Researcher: The target is CutA1, a divalent ion tolerance protein from Digenea, possibly a single domain of it: MDSTSILFVLCILGLYHNLFKGSVSSMHSIAYVTCPNETVANKIASLLVTSKLAACVNIIPSIQSIYTWNGKVEKDSELLLLIKTQTSLMERVIETVKSNHPYECPEVIATEIKSGYPGYLQWITDSTSN

The starting binder is a nanobody: QVQLVESGGGLVQPGGSLRLSCAASGFTFSDYAMNWYRQVPGQGLEWVTSIKRNGNTFYADSVKGRFTVSRDNPKSTVSLQMNSLKPEDTGVYYCMAQRGTSRSEKHWGQGTQVTVSS

Co-folded model of the target and the binder:
Amino acid sequence: MDSTSILFVLCILGLYHNLFKGSVSSMHSIAYVTCPNETVANKIASLLVTSKLAACVNIIPSIQSIYTWNGKVEKDSELLLLIKTQTSLMERVIETVKSNHPYECPEVIATEIKSGYPGYLQWITDSTSN
Amino acid sequence: QVQLVESGGGLVQPGGSLRLSCAASGFTFSDYAMNWYRQVPGQGLEWVTSIKRNGNTFYADSVKGRFTVSRDNPKSTVSLQMNSLKPEDTGVYYCMAQRGTSRSEKHWGQGTQVTVSS
Repeated sequence: MDSTSILFVLCILGLYHNLFKGSVSSMHSIAYVTCPNETVANKIASLLVTSKLAACVNIIPSIQSIYTWNGKVEKDSELLLLIKTQTSLMERVIETVKSNHPYECPEVIATEIKSGYPGYLQWITDSTSN
Repeated sequence: QVQLVESGGGLVQPGGSLRLSCAASGFTFSDYAMNWYRQVPGQGLEWVTSIKRNGNTFYADSVKGRFTVSRDNPKSTVSLQMNSLKPEDTGVYYCMAQRGTSRSEKHWGQGTQVTVSS
């Protein structure tokens, strides 16, 4: 196999690899979860990390949740989880949060990370891979 | 009219047990998560335990292993079995029914006093 043929094969393999893995391995997301107290927040955060469903969970200990209910502005004191993981794991993250959260309808929403330091993004992948 | 009525509180010695009950009326009990909170003297309101519609239970670290929450949907009641009681468990215990998220309807009882002292 000459040098031109080797380069062509490597290019095709690279394109093939990107087409099959790019949509899974290159995408990372942050999920946001509100929790009523430290016990719930710590339990969910620890479970996600030890199950390799999240690379890291930040716990923000004091947030106010402001909303309207029955025509009145309400304020609740809660905690916020920022969950860093692969986009492909998000459905499993959501189910794990739902199963371990005392609210009937837990707040769990997510957004994709459009850009970031490549080393950190790779660390997210490595920390959530079997 | 929506009503939650707690009962079963009282004076008990350290190491003793009490069983609290909360009777609900005026709403579809099986649609709600049920919660116990307590107001400890000199402190804010503290979450103690929750039980979801499906029976899953959640406990504060301070009571885990000593307290057991249960619900009886046909009787529209939630109960709290409190074992190995400590003086720091003293407070007014409230049941709370909640549907949906924390931003949804909450119904509170009037509370029952639990006093743990010699």

Numbering is sequential along each chain, with no antibody scheme. Where does it sit?

Modeller: The binder's CDR2 lies against target residues Lys98 to Glu104, a helix end and the following loop. CDR3 reaches the target's aromatic Tyr67, Trp69 and Tyr103 and acidic Asp76 and Glu107, while framework Trp47 rests on target Asn37 and Thr39. All structures and outcomes here are computed, and none has been measured.

Researcher: Verdict on glutamate in place of the binder's Lys52, with threonine in place of Ser102?

Modeller: Predicted detrimental. No reliable pose emerges. Lys52 in CDR2 donates hydrogen bonds to the target backbone at Lys98, His101 and Tyr103. Glutamate cannot, which may explain the loss, though threonine could also disturb Ser102's backbone bond to target Tyr67.

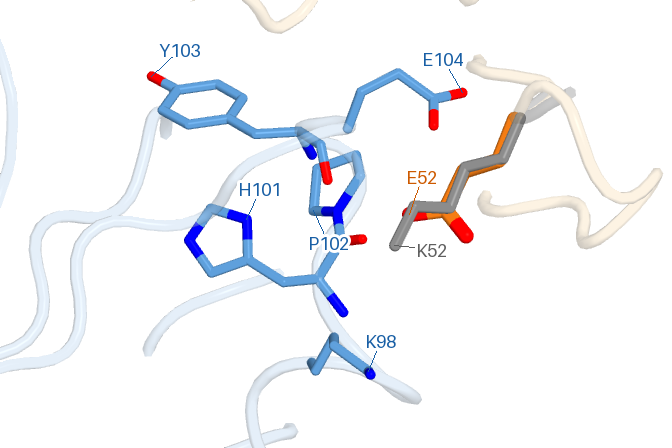
Glutamate in place of Lys52, laid onto the parent's pose near target Lys98, His101 and Tyr103, with the old side chain gray, the new orange and the target blue. Only one of the repeated predictions is pictured each time, with dashes for its possible hydrogen bonds; the description keeps to bonds found in a majority of the models.

Researcher: How do valine in place of Thr101 and lysine in place of Ser102, both in CDR3, rate for affinity?

Modeller: Positive, by prediction. Val101 lies against target Cys105, as threonine does. Lys102 adds salt bridges to target Glu78 and Glu107, a hydrogen bond to Thr34 and a backbone bond to Cys105. Pairing with those acids plausibly drives the gain, though neither substitution is isolated. This variant becomes the parent.

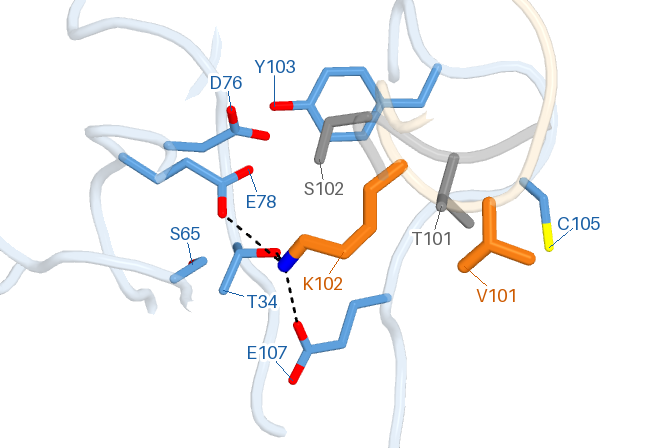
Lysine in place of Ser102 and valine in place of Thr101, near target Thr34, Glu78, Cys105 and Glu107.

Researcher: Is glutamate in place of Phe58, with lysine in place of Arg103, bad news for binding?

Modeller: Yes, very bad news in the prediction, with no dependable pose. Phe58 in CDR2 covers target Asn100, His101 and Pro102, and Arg103 in CDR3 hydrogen-bonds to target Tyr103. Trading an aromatic face for a charge seems the harsher change.

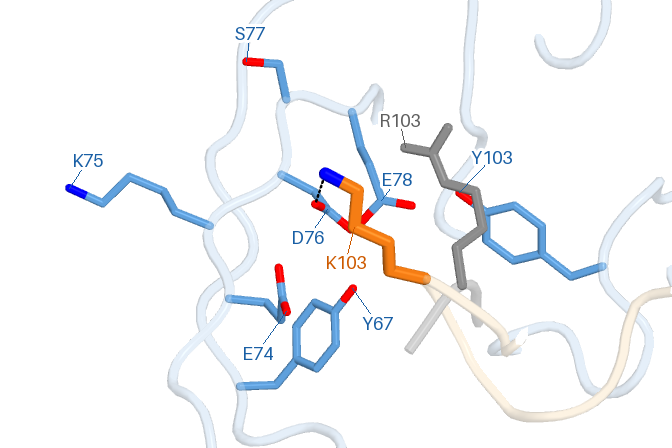
Lysine in place of Arg103, near target Tyr67, Asp76 and Tyr103.

Researcher: Verdict on tryptophan in place of Val101 and methionine in place of Lys102?

Modeller: Predicted strongly detrimental, again without a trustworthy pose. Methionine cannot form lysine's salt bridges, and tryptophan may be too bulky beside target Cys105.

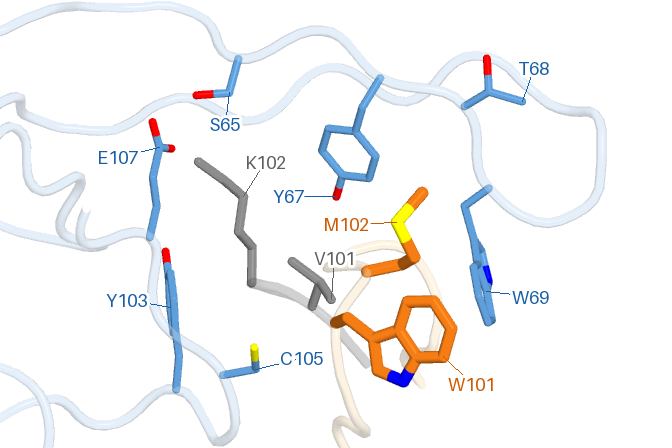
Tryptophan in place of Val101 and methionine in place of Lys102, laid onto the parent's pose near target Trp69, Cys105 and Glu107.

Researcher: Rate arginine in place of Val101 and threonine in place of Ser104.

Modeller: Very negative for predicted affinity, and the pose is uncertain. In the parent, Val101 meets target Cys105, and Ser104 nestles against target Tyr67 and Trp69. Either larger side chain could crowd this patch.

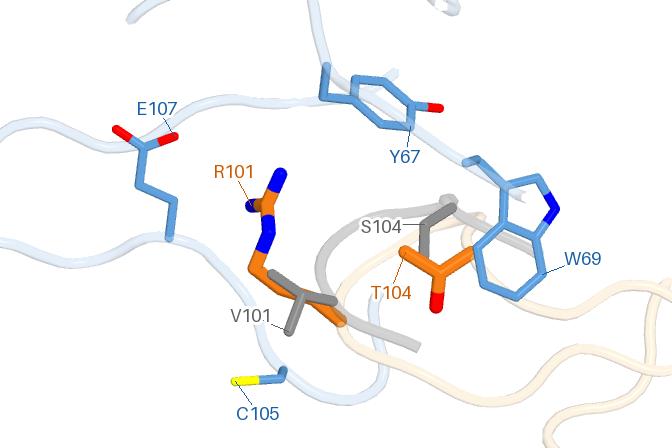
Arginine in place of Val101 and threonine in place of Ser104, near target Tyr67, Trp69 and Cys105.

Researcher: Is arginine in place of Lys52, with alanine in place of Ser104, bad news?

Modeller: No, it's good news for modelled binding. Arg52 keeps the bonds to the target backbone at Lys98 and His101, though not Tyr103. Ala104 stays against both aromatic rings, its backbone bond shifting from target Trp69 to Tyr67, and binder Val101 now reaches Trp69. Closer nonpolar packing may help, but the credit cannot be divided. Both substitutions carry forward.

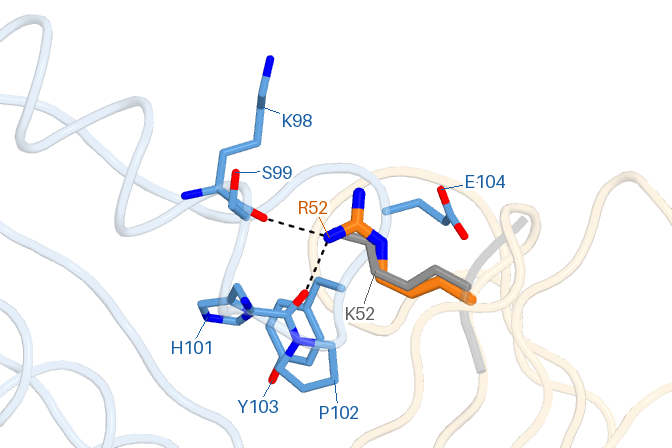
Arginine in place of Lys52, near target Lys98, His101 and Glu104.

Researcher: Verdict on lysine in place of Asn56 and glycine in place of Arg103?

Modeller: Predicted beneficial. Asn56 in CDR2 only grazes target Ser99, whereas lysine reaches its backbone with a hydrogen bond. Glycine gives up arginine's contacts with target Pro36, Asp76 and Ser77 and most of its hold on Tyr103. However, binder Gln98 now meets target Tyr103, and binder Lys106 bonds to Tyr67, so glycine may let CDR3 settle differently. This is the new parent.

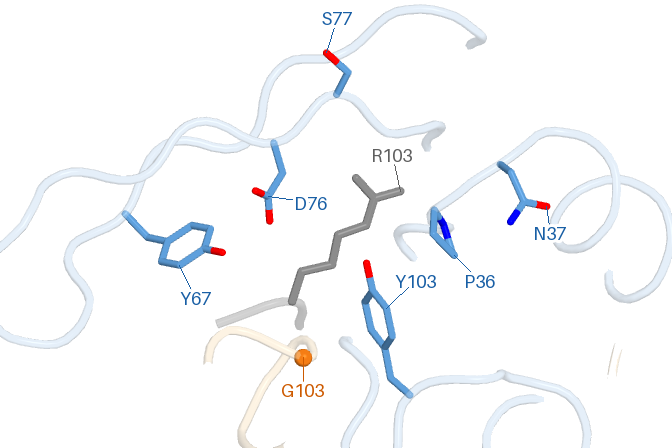
Glycine in place of Arg103, near target Pro36, Asp76, Ser77 and Tyr103.

Researcher: How do leucine in place of Arg52 and arginine in place of Lys56 rate?

Modeller: Strongly negative, as computed. Leu52 retains only contact with target Pro102, losing the backbone bonds and the parent's salt bridge to Glu104. Arg56 keeps the bond to target Ser99 and adds one to Asn100, apparently too little compensation.

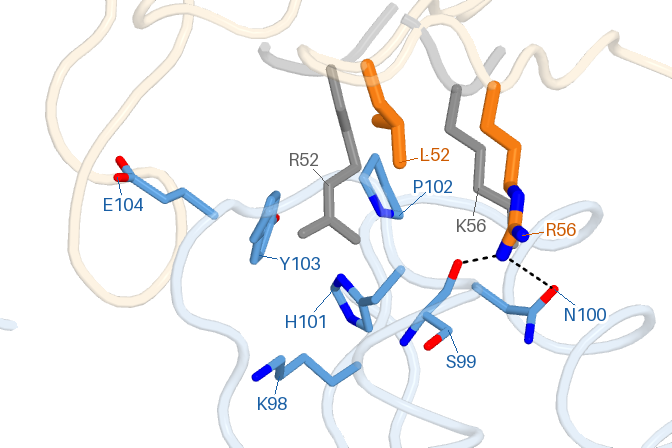
Leucine in place of Arg52 and arginine in place of Lys56, near target Lys98 to Glu104.

Researcher: Is lysine in place of Ala33, with aspartate in place of Glu105, bad news?

Modeller: Yes, predicted binding falls sharply. Ala33 in CDR1 hardly reaches the target, while lysine lies against its Pro102 and Tyr103. Binder Arg52 loses its Pro102 contact and Glu104 salt bridge, and Asp105 still meets target Trp69. A second positive charge near Arg52 may be unwelcome, but the shorter acid could also matter.

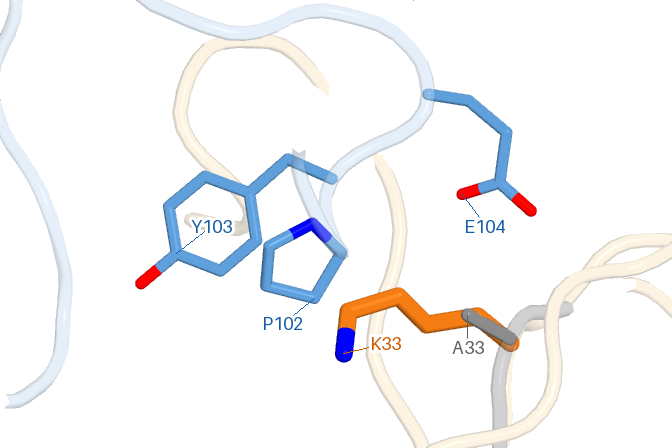
Lysine in place of Ala33, near target Pro102, Tyr103 and Glu104.

Researcher: Verdict on leucine in place of both Tyr59 and Lys102?

Modeller: Predicted detrimental. Binder position 59 only brushes target Thr39 either way. Leu102 keeps the backbone bond to target Cys105 and touches Glu107, but loses both salt bridges and the Thr34 bond, the likelier cause.

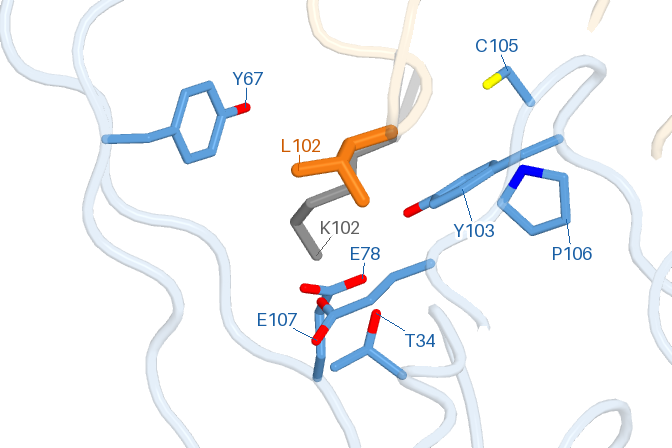
Leucine in place of Lys102, near target Thr34, Glu78 and Glu107.

Researcher: Rate alanine in place of Gly100.

Modeller: Very negative for expected affinity. Glycine just skims target Cys105, while alanine gains packing and a backbone bond with Glu104. Binder Arg52 loses its salt bridge there as Arg53 gains one, and binder Lys106 loses its bond to Tyr67. These exchanges don't explain so large a drop. Perhaps CDR3 needs glycine's backbone freedom.

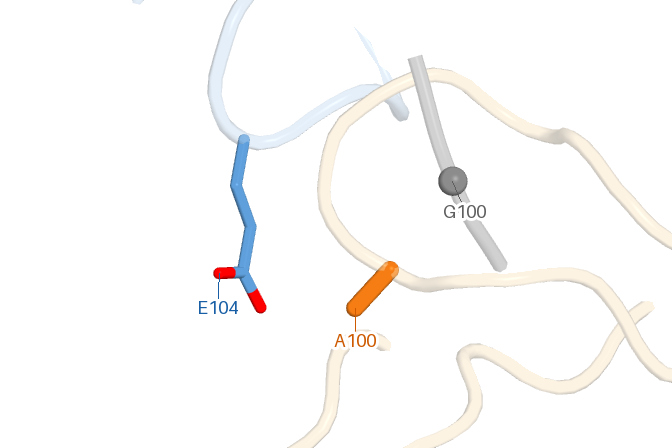
Alanine in place of Gly100, near target Glu104, with the parent laid onto the new pose.

Researcher: Is arginine in place of Val101, with serine in place of Ala104, bad news?

Modeller: Yes, very bad for predicted binding. Arg101 leaves target Cys105 and only grazes Trp69, and binder Gln98 loses contact with Tyr103. Ser104 keeps alanine's aromatic neighbours and is present in earlier parents, so arginine is the stronger suspect.

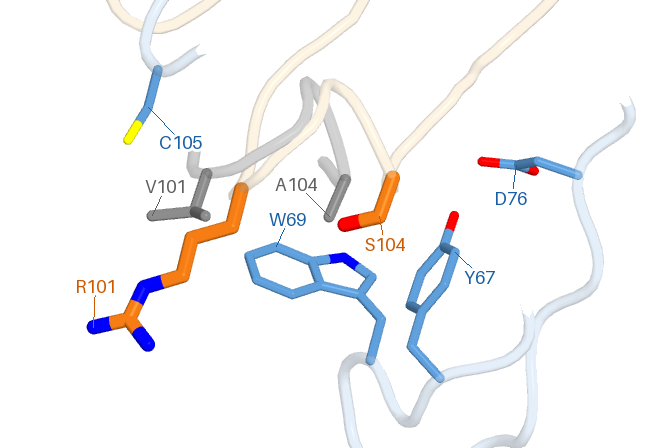
Arginine in place of Val101 and serine in place of Ala104, near target Tyr67, Trp69 and Cys105.

Researcher: Verdict on threonine in place of Lys102 and tryptophan in place of Gly103?

Modeller: Predicted highly detrimental, with no credible pose. Threonine lacks the reach and charge to pair with target Glu78 and Glu107, and tryptophan may restrict the loop where glycine skims target Tyr103.

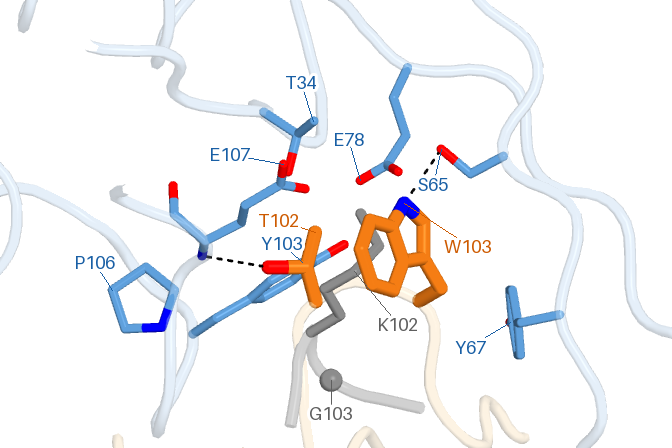
Threonine in place of Lys102 and tryptophan in place of Gly103, near target Glu78, Tyr103 and Glu107.

Researcher: How does tryptophan in place of both Lys102 and Glu105 rate?

Modeller: Strongly negative in the model. Trp102 makes no lasting contact, so the salt bridges vanish. Trp105 scarcely meets target Trp69, which glutamate lies against. Extra aromatic surface seems useless if it cannot settle into place.

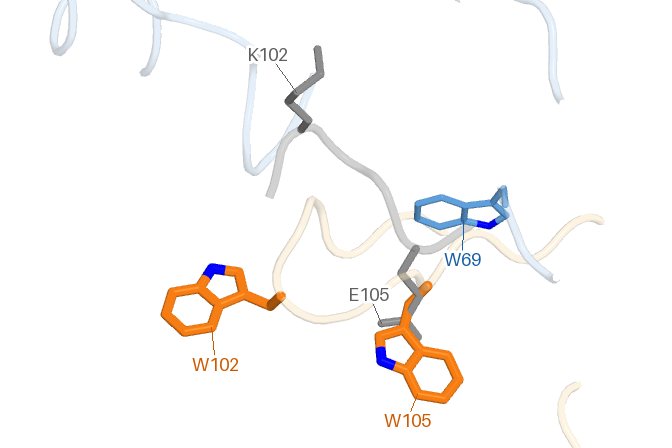
Tryptophan in place of Lys102 and Glu105, with target Trp69 drawn and the parent laid onto the new pose.

Researcher: Is leucine in place of Ala33 bad news?

Modeller: No, it's good news for predicted binding. Leucine reaches target Pro102 and Tyr103, probably filling space that alanine leaves open, without lysine's charge. Binder Arg52 trades its Glu104 salt bridge and Pro102 packing for backbone bonds to Pro102 and Tyr103. The gain comes despite binder Lys64 nearing the like-charged target Lys43. Leu33 joins the parent.

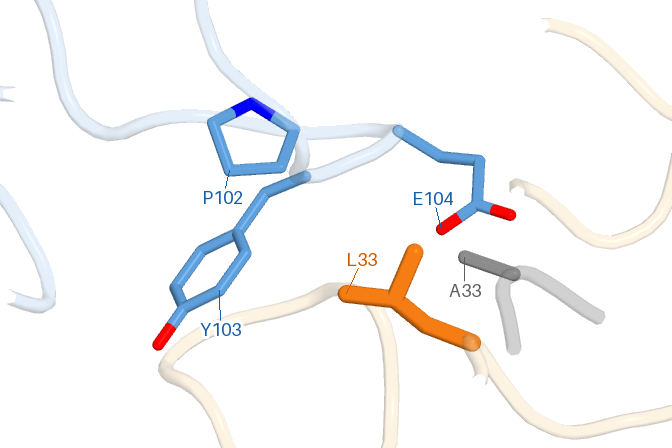
Leucine in place of Ala33, near target Pro102, Tyr103 and Glu104.

Researcher: Verdict on isoleucine in place of Leu33 and asparagine in place of Arg53?

Modeller: Predicted very detrimental. Ile33 shifts from target Pro102 toward Glu104. Asn53 in CDR2 loses arginine's packing and backbone bond with Glu104, and binder Arg52 loses its bond to Pro102. Either substitution could loosen the grip on this loop.

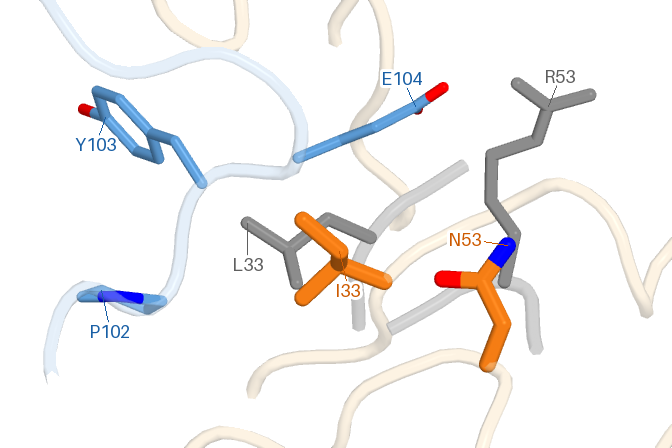
Isoleucine in place of Leu33 and asparagine in place of Arg53, near target Pro102, Tyr103 and Glu104.

Researcher: Rate methionine in place of Lys102 and isoleucine in place of Gly103.

Modeller: Very negative for computed affinity. Met102 only brushes its surroundings, without the salt bridges or the parent's backbone bond to target Tyr67. Ile103 gains contact with target Asp76 and Tyr103, which apparently cannot compensate.

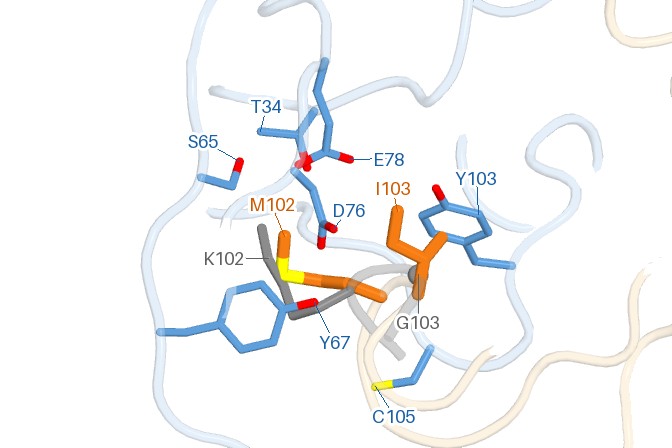
Methionine in place of Lys102 and isoleucine in place of Gly103, near target Tyr67, Asp76, Glu78 and Tyr103.

Researcher: Which design is best overall?

Modeller: The one carrying Leu33, Arg52, Lys56, Val101, Lys102, Gly103 and Ala104, with a confidently modelled interface and far better predicted binding than the start: QVQLVESGGGLVQPGGSLRLSCAASGFTFSDYLMNWYRQVPGQGLEWVTSIRRNGKTFYADSVKGRFTVSRDNPKSTVSLQMNSLKPEDTGVYYCMAQRGVKGAEKHWGQGTQVTVSS

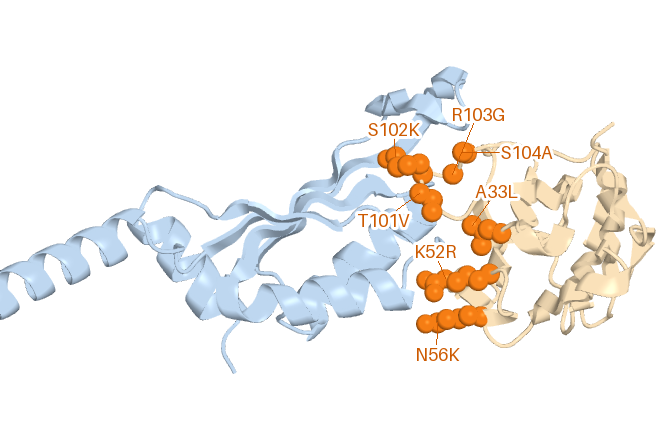
The final complex, target pale blue and binder pale orange, with side chains that differ from the start as orange spheres.

Researcher: What does this target want from a binder?

Modeller: The predictions favor lysine at binder position 102, pairing with target Glu78 and Glu107, and a long, positive hydrogen-bond donor at 52, facing the target backbone from Lys98 to Tyr103. Around that loop they favor binder Leu33, Arg53 and Phe58. In CDR3 they favor glycine at 100 and 103, and compact Val101 and Ala104 against target Cys105, Trp69 and Tyr67.

They argue against losing the positive charge at 52 or 102, enlarging Gly100, or putting bulky residues at 101. Only the preferences for Leu33 and Gly100 rest on single substitutions, and the others are inferred from pairs.